Fitting a minibinder to a hydrophobic patch ringed by acids

The site on this TfoX-like protein from Microbacterium posed a problem of mixed chemistry. Its mostly helical surface set leucines and a phenylalanine among several acidic side chains and a couple of arginines. A binder had to cover the nonpolar groups without stripping water from nearby charges and leaving them unpaired. Nothing was tested experimentally; all structures and binding effects were a model's predictions.

Target sequence: MPLSEAQGELTDRVRALLADEPDLEEKAMFGSRAFLLDEKIVVAVFRDASLLVRVHVEEAASLVLEPGASPAVMGPQRREMGPGWLLVDHDHLDDDTRLLFWLDAARDFRRGQG

Starting minibinder, 78 residues: MGRLLRRALSRIRSPPLRRAFRRAFETGPSLREARLRALKARRREAAGLPGPERRRAILAQDEALDLASRAFERQQRQ

The two are predicted to dock like this:
């Protein structure tokens, strides 16, 4: 599957799984699609169809050990985005159960902010 | 509703979750949508649990979801 199709497919899956959230917003950002709850980014689908996930800092150390997860980096220097930002490889998101797992963690971040 | 779906539902002890599974697999437009609705209902039922426990419940491989999925596929071929 071409990366552009993979990005679109994952974006549609994220939208469907977050559709019940009353404060859901989407924004395009440099070829990625960001999803916001309560006006804060909780996940984003990158061009390479990887998923950026914002999680509670106190859960990050355990969540980063999940299949396909790593600390999120960005830019040509690959600087870390900070505590609580994880990246999940597309190859570990084919299963909707795994996608829901990550979206559940992202929802917990929103709830901890509120 | 076939024998396989009734067997799947009998594995679910929570009446609200059982009703949500039934609705998801009887009215879903596709297997994928039916499974998503059931998984979201499972997450909703676990909402009071700490996050790690709730996510463990989301990841659970269980017979009810597998049986209901097979029942849906059988119905589509009718």
């Amino acid at each position: 599957m071409p990366l552009s199709e993979a990005q679109g497919e994952l974006t549609d899956r994220v939208r469907a799984l977050l559709a019940d959230e009353p404060d859901l917003e989407e924004k395009a950002m440099f070829g990625s699609r960001a999803f916001l709850l309560d006006e804060k980014i909780v996940v984003a689908v990158f061009r390479d169809a990887s998923l950026l996930v914002r999680v509670h800092v106190e859960e990050a150390a355990s969540l980063v050990l999940e299949p396909g997860a790593s600390p999120a980096v960005m830019g040509p220097q690959r600087r870390e985005m900070g505590p609580g930002w994880l990246l999940v490889d597309h190859d570990h998101l084919d299963d909707d159960t795994r996608l829901l797992f990550w979206l559940d963690a992202a929802r917990d971040f929103r709830r901890g902010q509120g | 509703m076939g024998r396989l779906l009734r067997r799947a539902l009998s594995r679910i002890r929570s009446p609200p979750l059982r009703r949500a599974f039934r609705r998801a697999f009887e009215t879903g437009p596709s297997l994928r949508e039916a499974r998503l609705r059931a998984l979201k209902a499972r997450r909703r039922e676990a909402a009071g649990l700490p996050g790690p426990e709730r996510r463990r419940a989301i990841l659970a491989q269980d017979e009810a979801l597998d049986l209901a999925s097979r029942a849906f596929e059988r119905q589509q071929r009718q």

The binder met the target with its third and fourth helices, using L36, L39, I58 and L59 for packing and R32, R54 and R55 for salt bridges. Each mutant was made from the current lead, the best design up to that point, and compared with it.

The first mutant combined R43H and L59M. In helix 3, R43 had rested against target D104, close to the like charge of target R107, while L59 in helix 4 had touched target T97, R98 and F101. The mutant ranked worse and was dropped. H43 lay against target L100 and R107 and hydrogen-bonded to D104 and R107, M59 kept the leucine's partners, and binder L39 gained contact with target D96. These reasonable-looking contacts did not explain the loss, and neither mutation could be blamed alone.

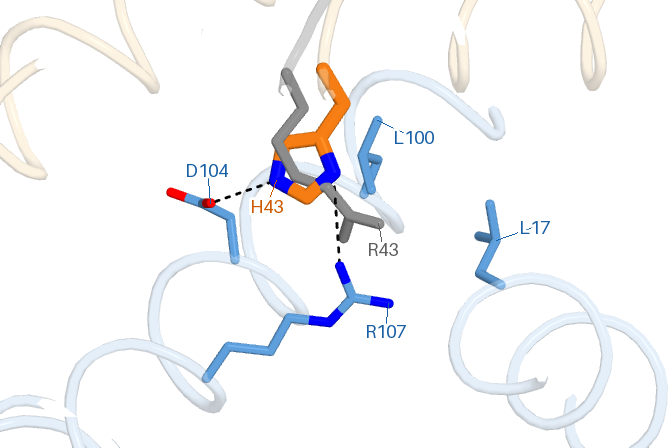
R43H near target L17, L100, D104 and R107, with the old side chain gray, the new one orange and target residues blue. In every panel, a dashed line is a polar contact in that particular model; the description keeps to bonds found in a majority of the models.

Next came R44A in helix 3 with D62S in helix 4, where neither original residue had made lasting contact with the target. The pair came out ahead in the prediction and became the current lead. A44 still had no steady partner, but S62 hydrogen-bonded to target D95 and sat against T97. Offering an aspartate a hydroxyl in place of another negative charge plausibly helped, although alanine's preference for helices could also have contributed.

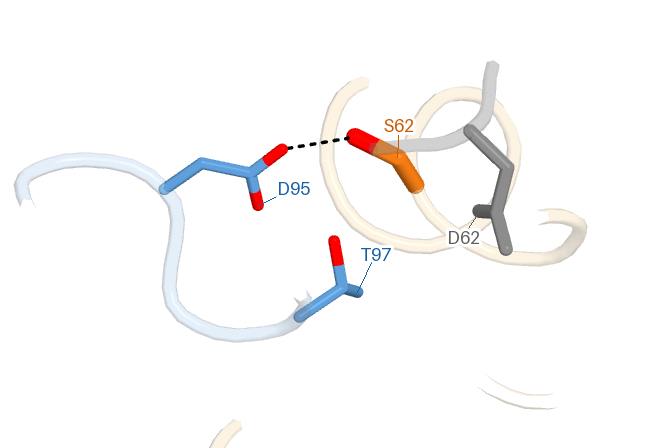
D62S beside target D95 and T97, with the old binder overlaid on the new pose.

I58M changed a helix 4 isoleucine that had nestled against target T97, L100 and D104. Computed binding fell sharply, and isoleucine stayed. M58 kept target L100 and D104, but both it and binder S62 lost their packing against T97. The branched, less flexible isoleucine probably filled this space in a way that also seated the next helical turn.

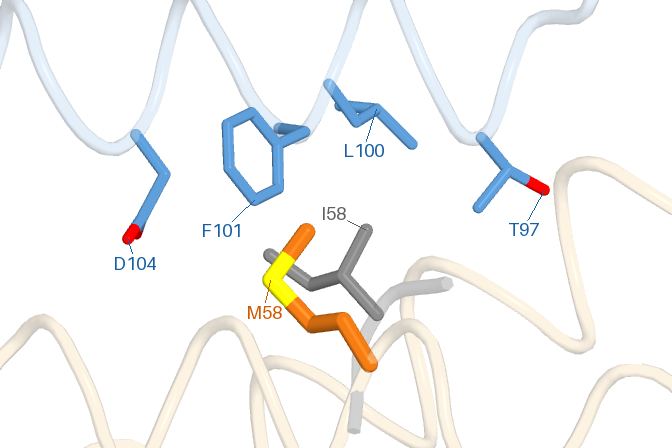
I58M among target T97, L100, F101 and D104.

R43M replaced an arginine that, in the current lead, touched target L100 and lay near R107. This mutant came out far behind in the prediction. M43 still touched target L100, and binder L36 gained contact with target D96, so the contacts offered no clear cause. Since the mutant containing histidine had also lost, arginine's charge may have been worth more on this acidic surface than its local repulsion cost.

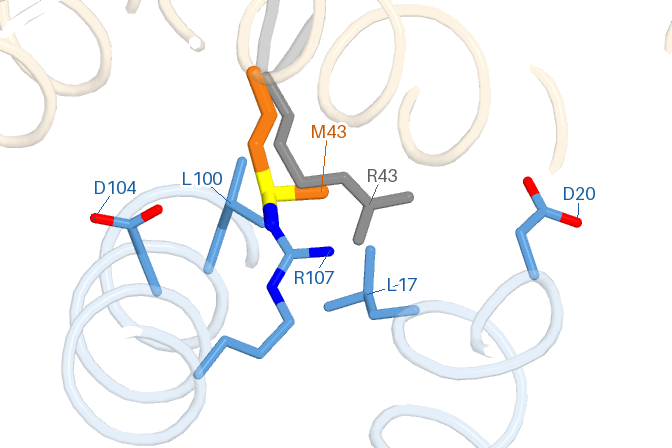
R43M with target L17, D20, L100, D104 and R107.

K40N shortened a helix 3 side chain that had hydrogen-bonded to the backbone of target A16. It ranked far worse. N40 touched target L17 and hydrogen-bonded to its backbone and to D20 and R107, while binder L36 again reached target D96. The new bonds perhaps failed to repay the loss of a positive charge near D20, since exposed hydrogen bonds largely replace those already made with water.

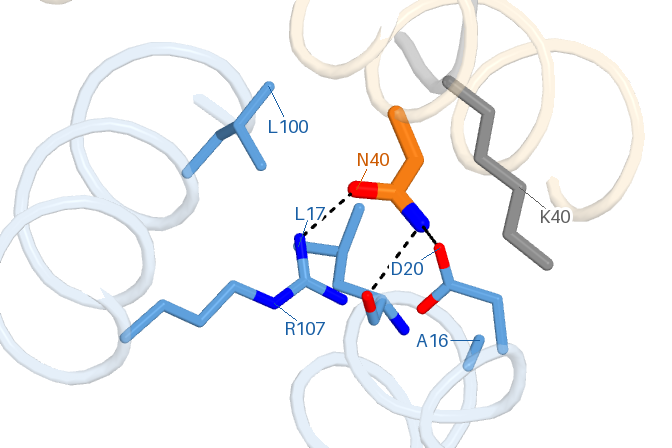
K40N with target A16, L17, D20 and R107.

Q61M altered a helix 4 glutamine that had only grazed target T97. Computed binding went up, and the mutation joined R44A and D62S in the current lead. M61 packed against that threonine, suggesting that a nonpolar chain covered its methyl group better than an amide did.

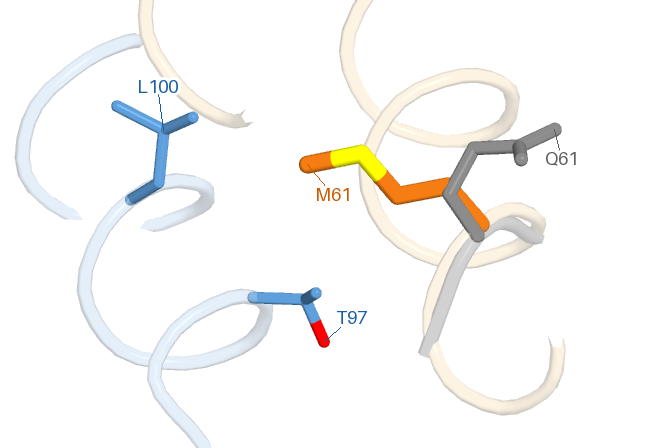
Q61M near target T97 and L100.

R55Y exchanged a helix 4 arginine that had formed salt bridges with target E59, D104 and D108 while lying along F101, D104 and A105. The prediction put it far behind the current lead. The binder could no longer be placed reliably, so no new contacts could be trusted. A neutral ring was presumably a poor substitute for a positive group amid several carboxylates.

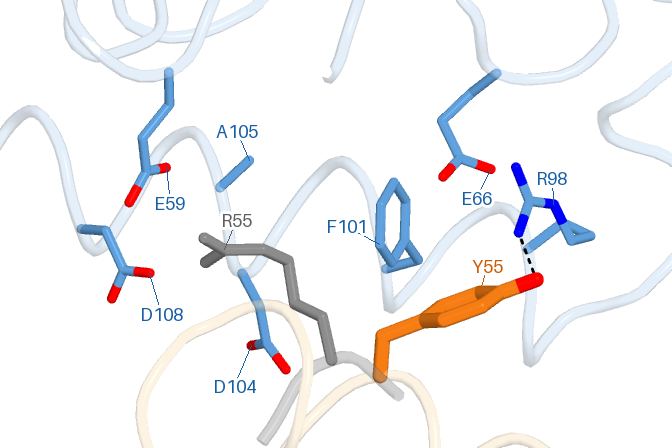
R55Y with target E59, F101, D104, A105 and D108.

R55Y was then paired with L59Y, changing both that arginine and the leucine beside target T97, R98 and F101. This mutant ranked much worse, and its position on the target was uncertain. A second aromatic ring did not rescue R55Y, though the separate effect of L59Y remained unknown.

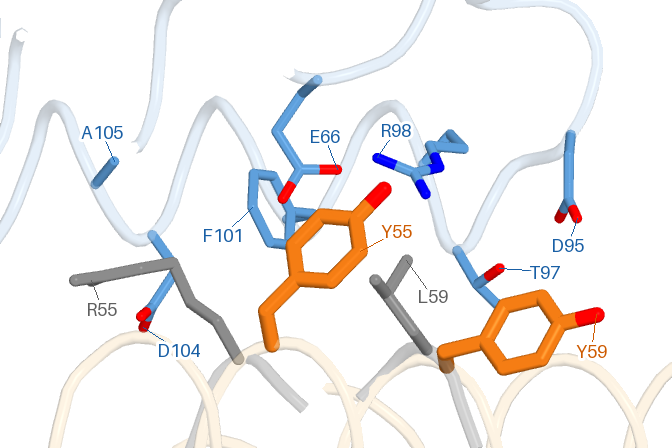
R55Y and L59Y overlaid on the earlier pose, near target T97, R98, F101 and D104.

R55M put a flexible, unbranched chain where arginine had met the target's acidic cluster and F101. Computed binding dropped steeply, with no dependable arrangement of the complex. Methionine could mimic arginine's nonpolar stem but not its charged tip. Taken with the tyrosine result, this pointed to the salt bridges as the likely requirement.

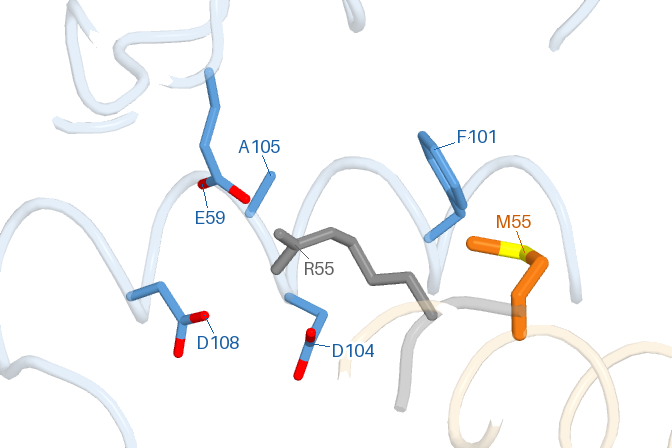
R55M overlaid on the earlier pose, near target E59, F101, D104 and D108.

P50L changed a proline in the loop between helices 3 and 4 that had merely brushed target Q113. The mutant ranked far worse and had no well-defined placement. So faint a contact could not explain this; proline's restricted backbone may have helped orient the two helices.

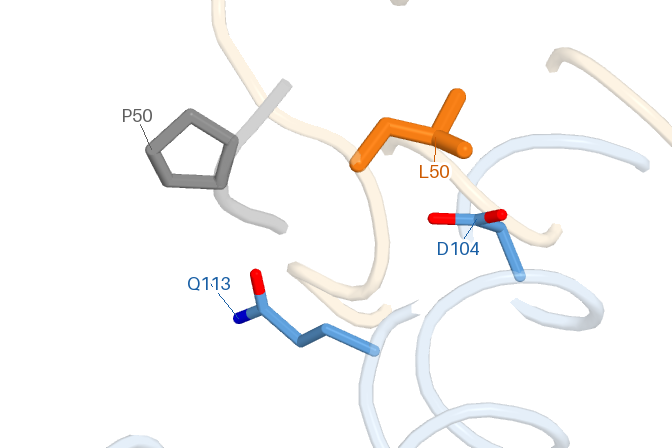
P50L overlaid on the earlier pose, with target D104 and Q113.

L39Q introduced an amide where a helix 3 leucine had fitted among target L17, D96, T97 and L100. It came out well behind in the prediction, which left the docking unresolved. Burying a polar group between the target's leucines would probably have cost hydration without supplying enough hydrogen bonds in return.

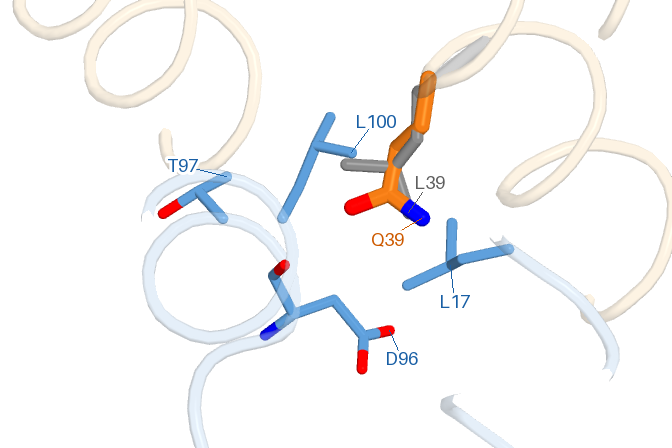
L39Q overlaid on the earlier pose, among target L17, D96, T97 and L100.

P52Y and S62I were made together in helix 4. P52 had lightly touched target E59 and Q113, whereas S62 had bonded to target D95 and rested on T97. Computed binding went down heavily, and the modelled complex was unreliable. Either the lost hydroxyl or a disturbance near the start of the helix could have been responsible.

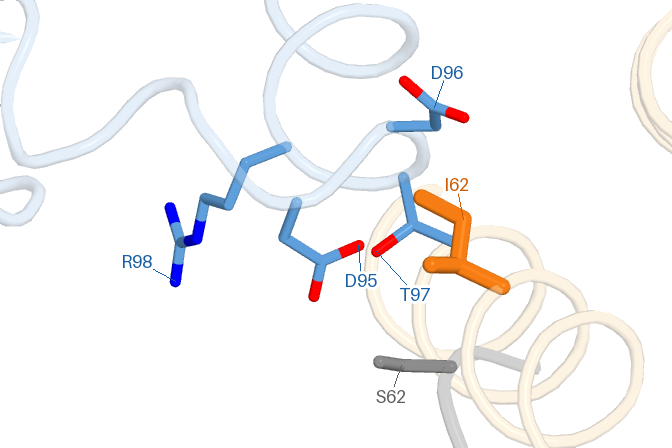
S62I overlaid on the earlier pose, beside target D95, D96, T97 and R98.

Another mutant joined R43M and R55Y, replacing the arginine on target L100 and the one bridging target E59, D104 and D108. It ranked far below the current lead, without a trustworthy binding geometry. Each mutation had already lost alone, and together they removed two positive charges facing an acidic site.

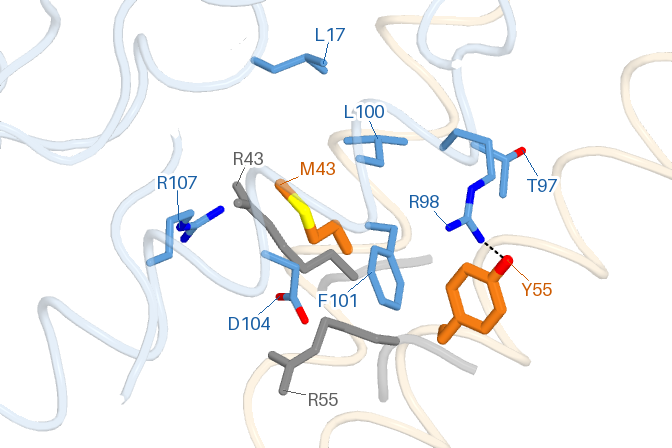
R55Y and R43M with target L100, F101, D104 and R107.

L39G with S62A trimmed both the leucine that met target L17, D96, T97 and L100 and the serine that met D95 and T97. In the prediction this pair fell far behind, and no clear placement emerged. Lost packing, a lost hydrogen bond and glycine's tendency to loosen helices were all plausible causes that could not be separated.

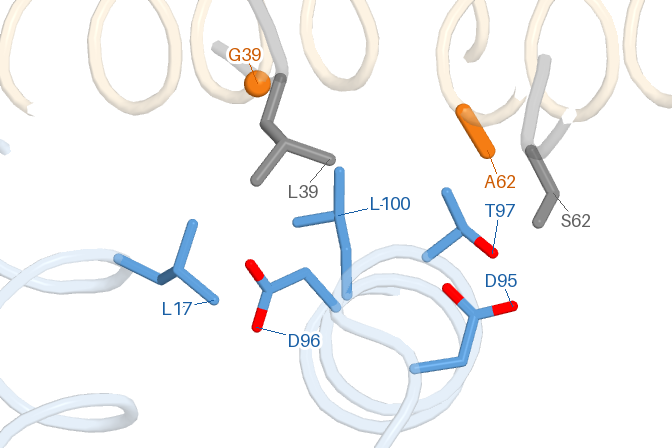
L39G and S62A overlaid on the earlier pose, with target L17, D95, D96, T97 and L100.

S62Y changed only the serine next to target D95 and T97. The result was a large fall in computed binding, with the binder's location in doubt. Tyrosine retained a hydroxyl but carried it much farther from the backbone, so the position seemed to need small size as well as suitable polarity.

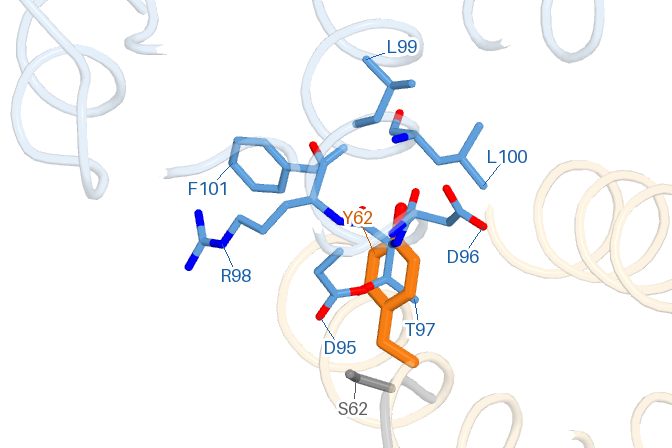
S62Y overlaid on the earlier pose, near target D95, D96, T97 and R98.

A47G removed a helix 3 methyl group that had scarcely reached target G114. This mutant ranked much worse and could not be docked with confidence. The marginal contact did not account for that, but a more flexible backbone might have destabilized the helix.

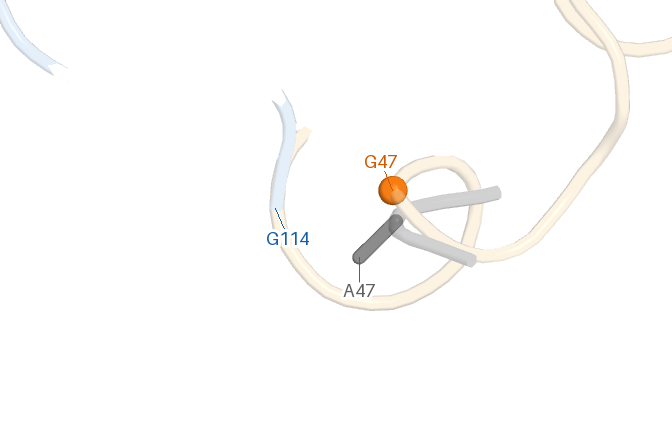
A47G overlaid on the earlier pose, with target G114.

R42I replaced a helix 3 arginine that had no persistent target partner. It came out ahead in the prediction and became the current lead. I42 only skimmed target L100, while binder L39 and M61 lost their packing against target T97 and binder K40 lost its bond to the backbone of target A16. The contacts left the gain unexplained; reduced repulsion within an arginine-rich helix was one possibility.

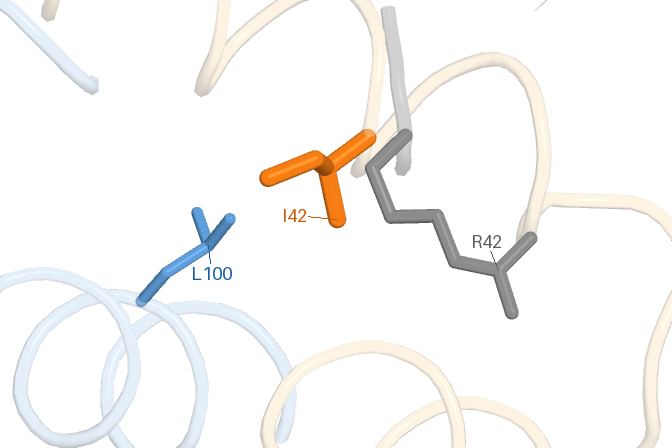
R42I near target L100.

That mutant, carrying R42I, R44A, Q61M and D62S, was the best design overall. It ranked far better than the start, and its interface was predicted with confidence.

Final sequence: MGRLLRRALSRIRSPPLRRAFRRAFETGPSLREARLRALKAIRAEAAGLPGPERRRAILAMSEALDLASRAFERQQRQ

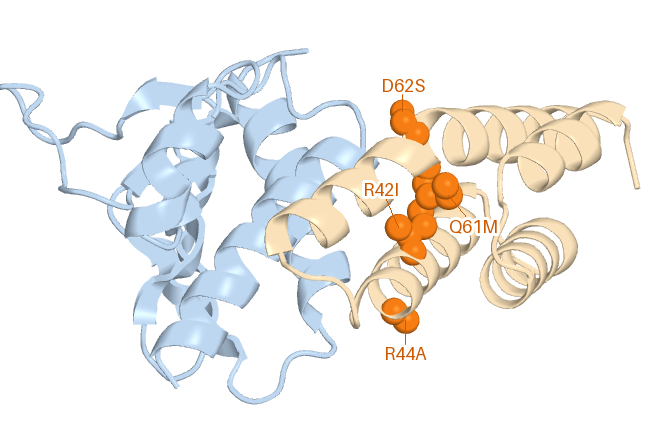
The final complex, with the target pale blue, the binder pale orange and side chains that differ from the start as orange spheres.

The predictions favored a nonpolar center flanked by positive charges. In the final model, binder L39 covered target L17 and L100, I58 met T97 and L100, L36 lay on A16 and L17, and L59 on R98 and F101. Single mutations supported leucine at 39 and isoleucine at 58. Among the charges, the case was clearest for binder R55, which engaged target E59, D104 and D108. Lysine at 40, now paired with target D20, and arginine at 43 were also preferred, while binder R35 and R54 made untested salt bridges to target D96 and to D104 and D108, respectively. At the edge, the favored design had a small hydrogen-bond donor at 62 facing target D95, and nonpolar side chains at 42 and 61.

The predictions argued against neutralizing binder K40, R43 or R55, making position 39 polar, enlarging position 62, or giving up the likely backbone support of A47 and P50. Additional contacts alone were a poor guide to computed binding at this site.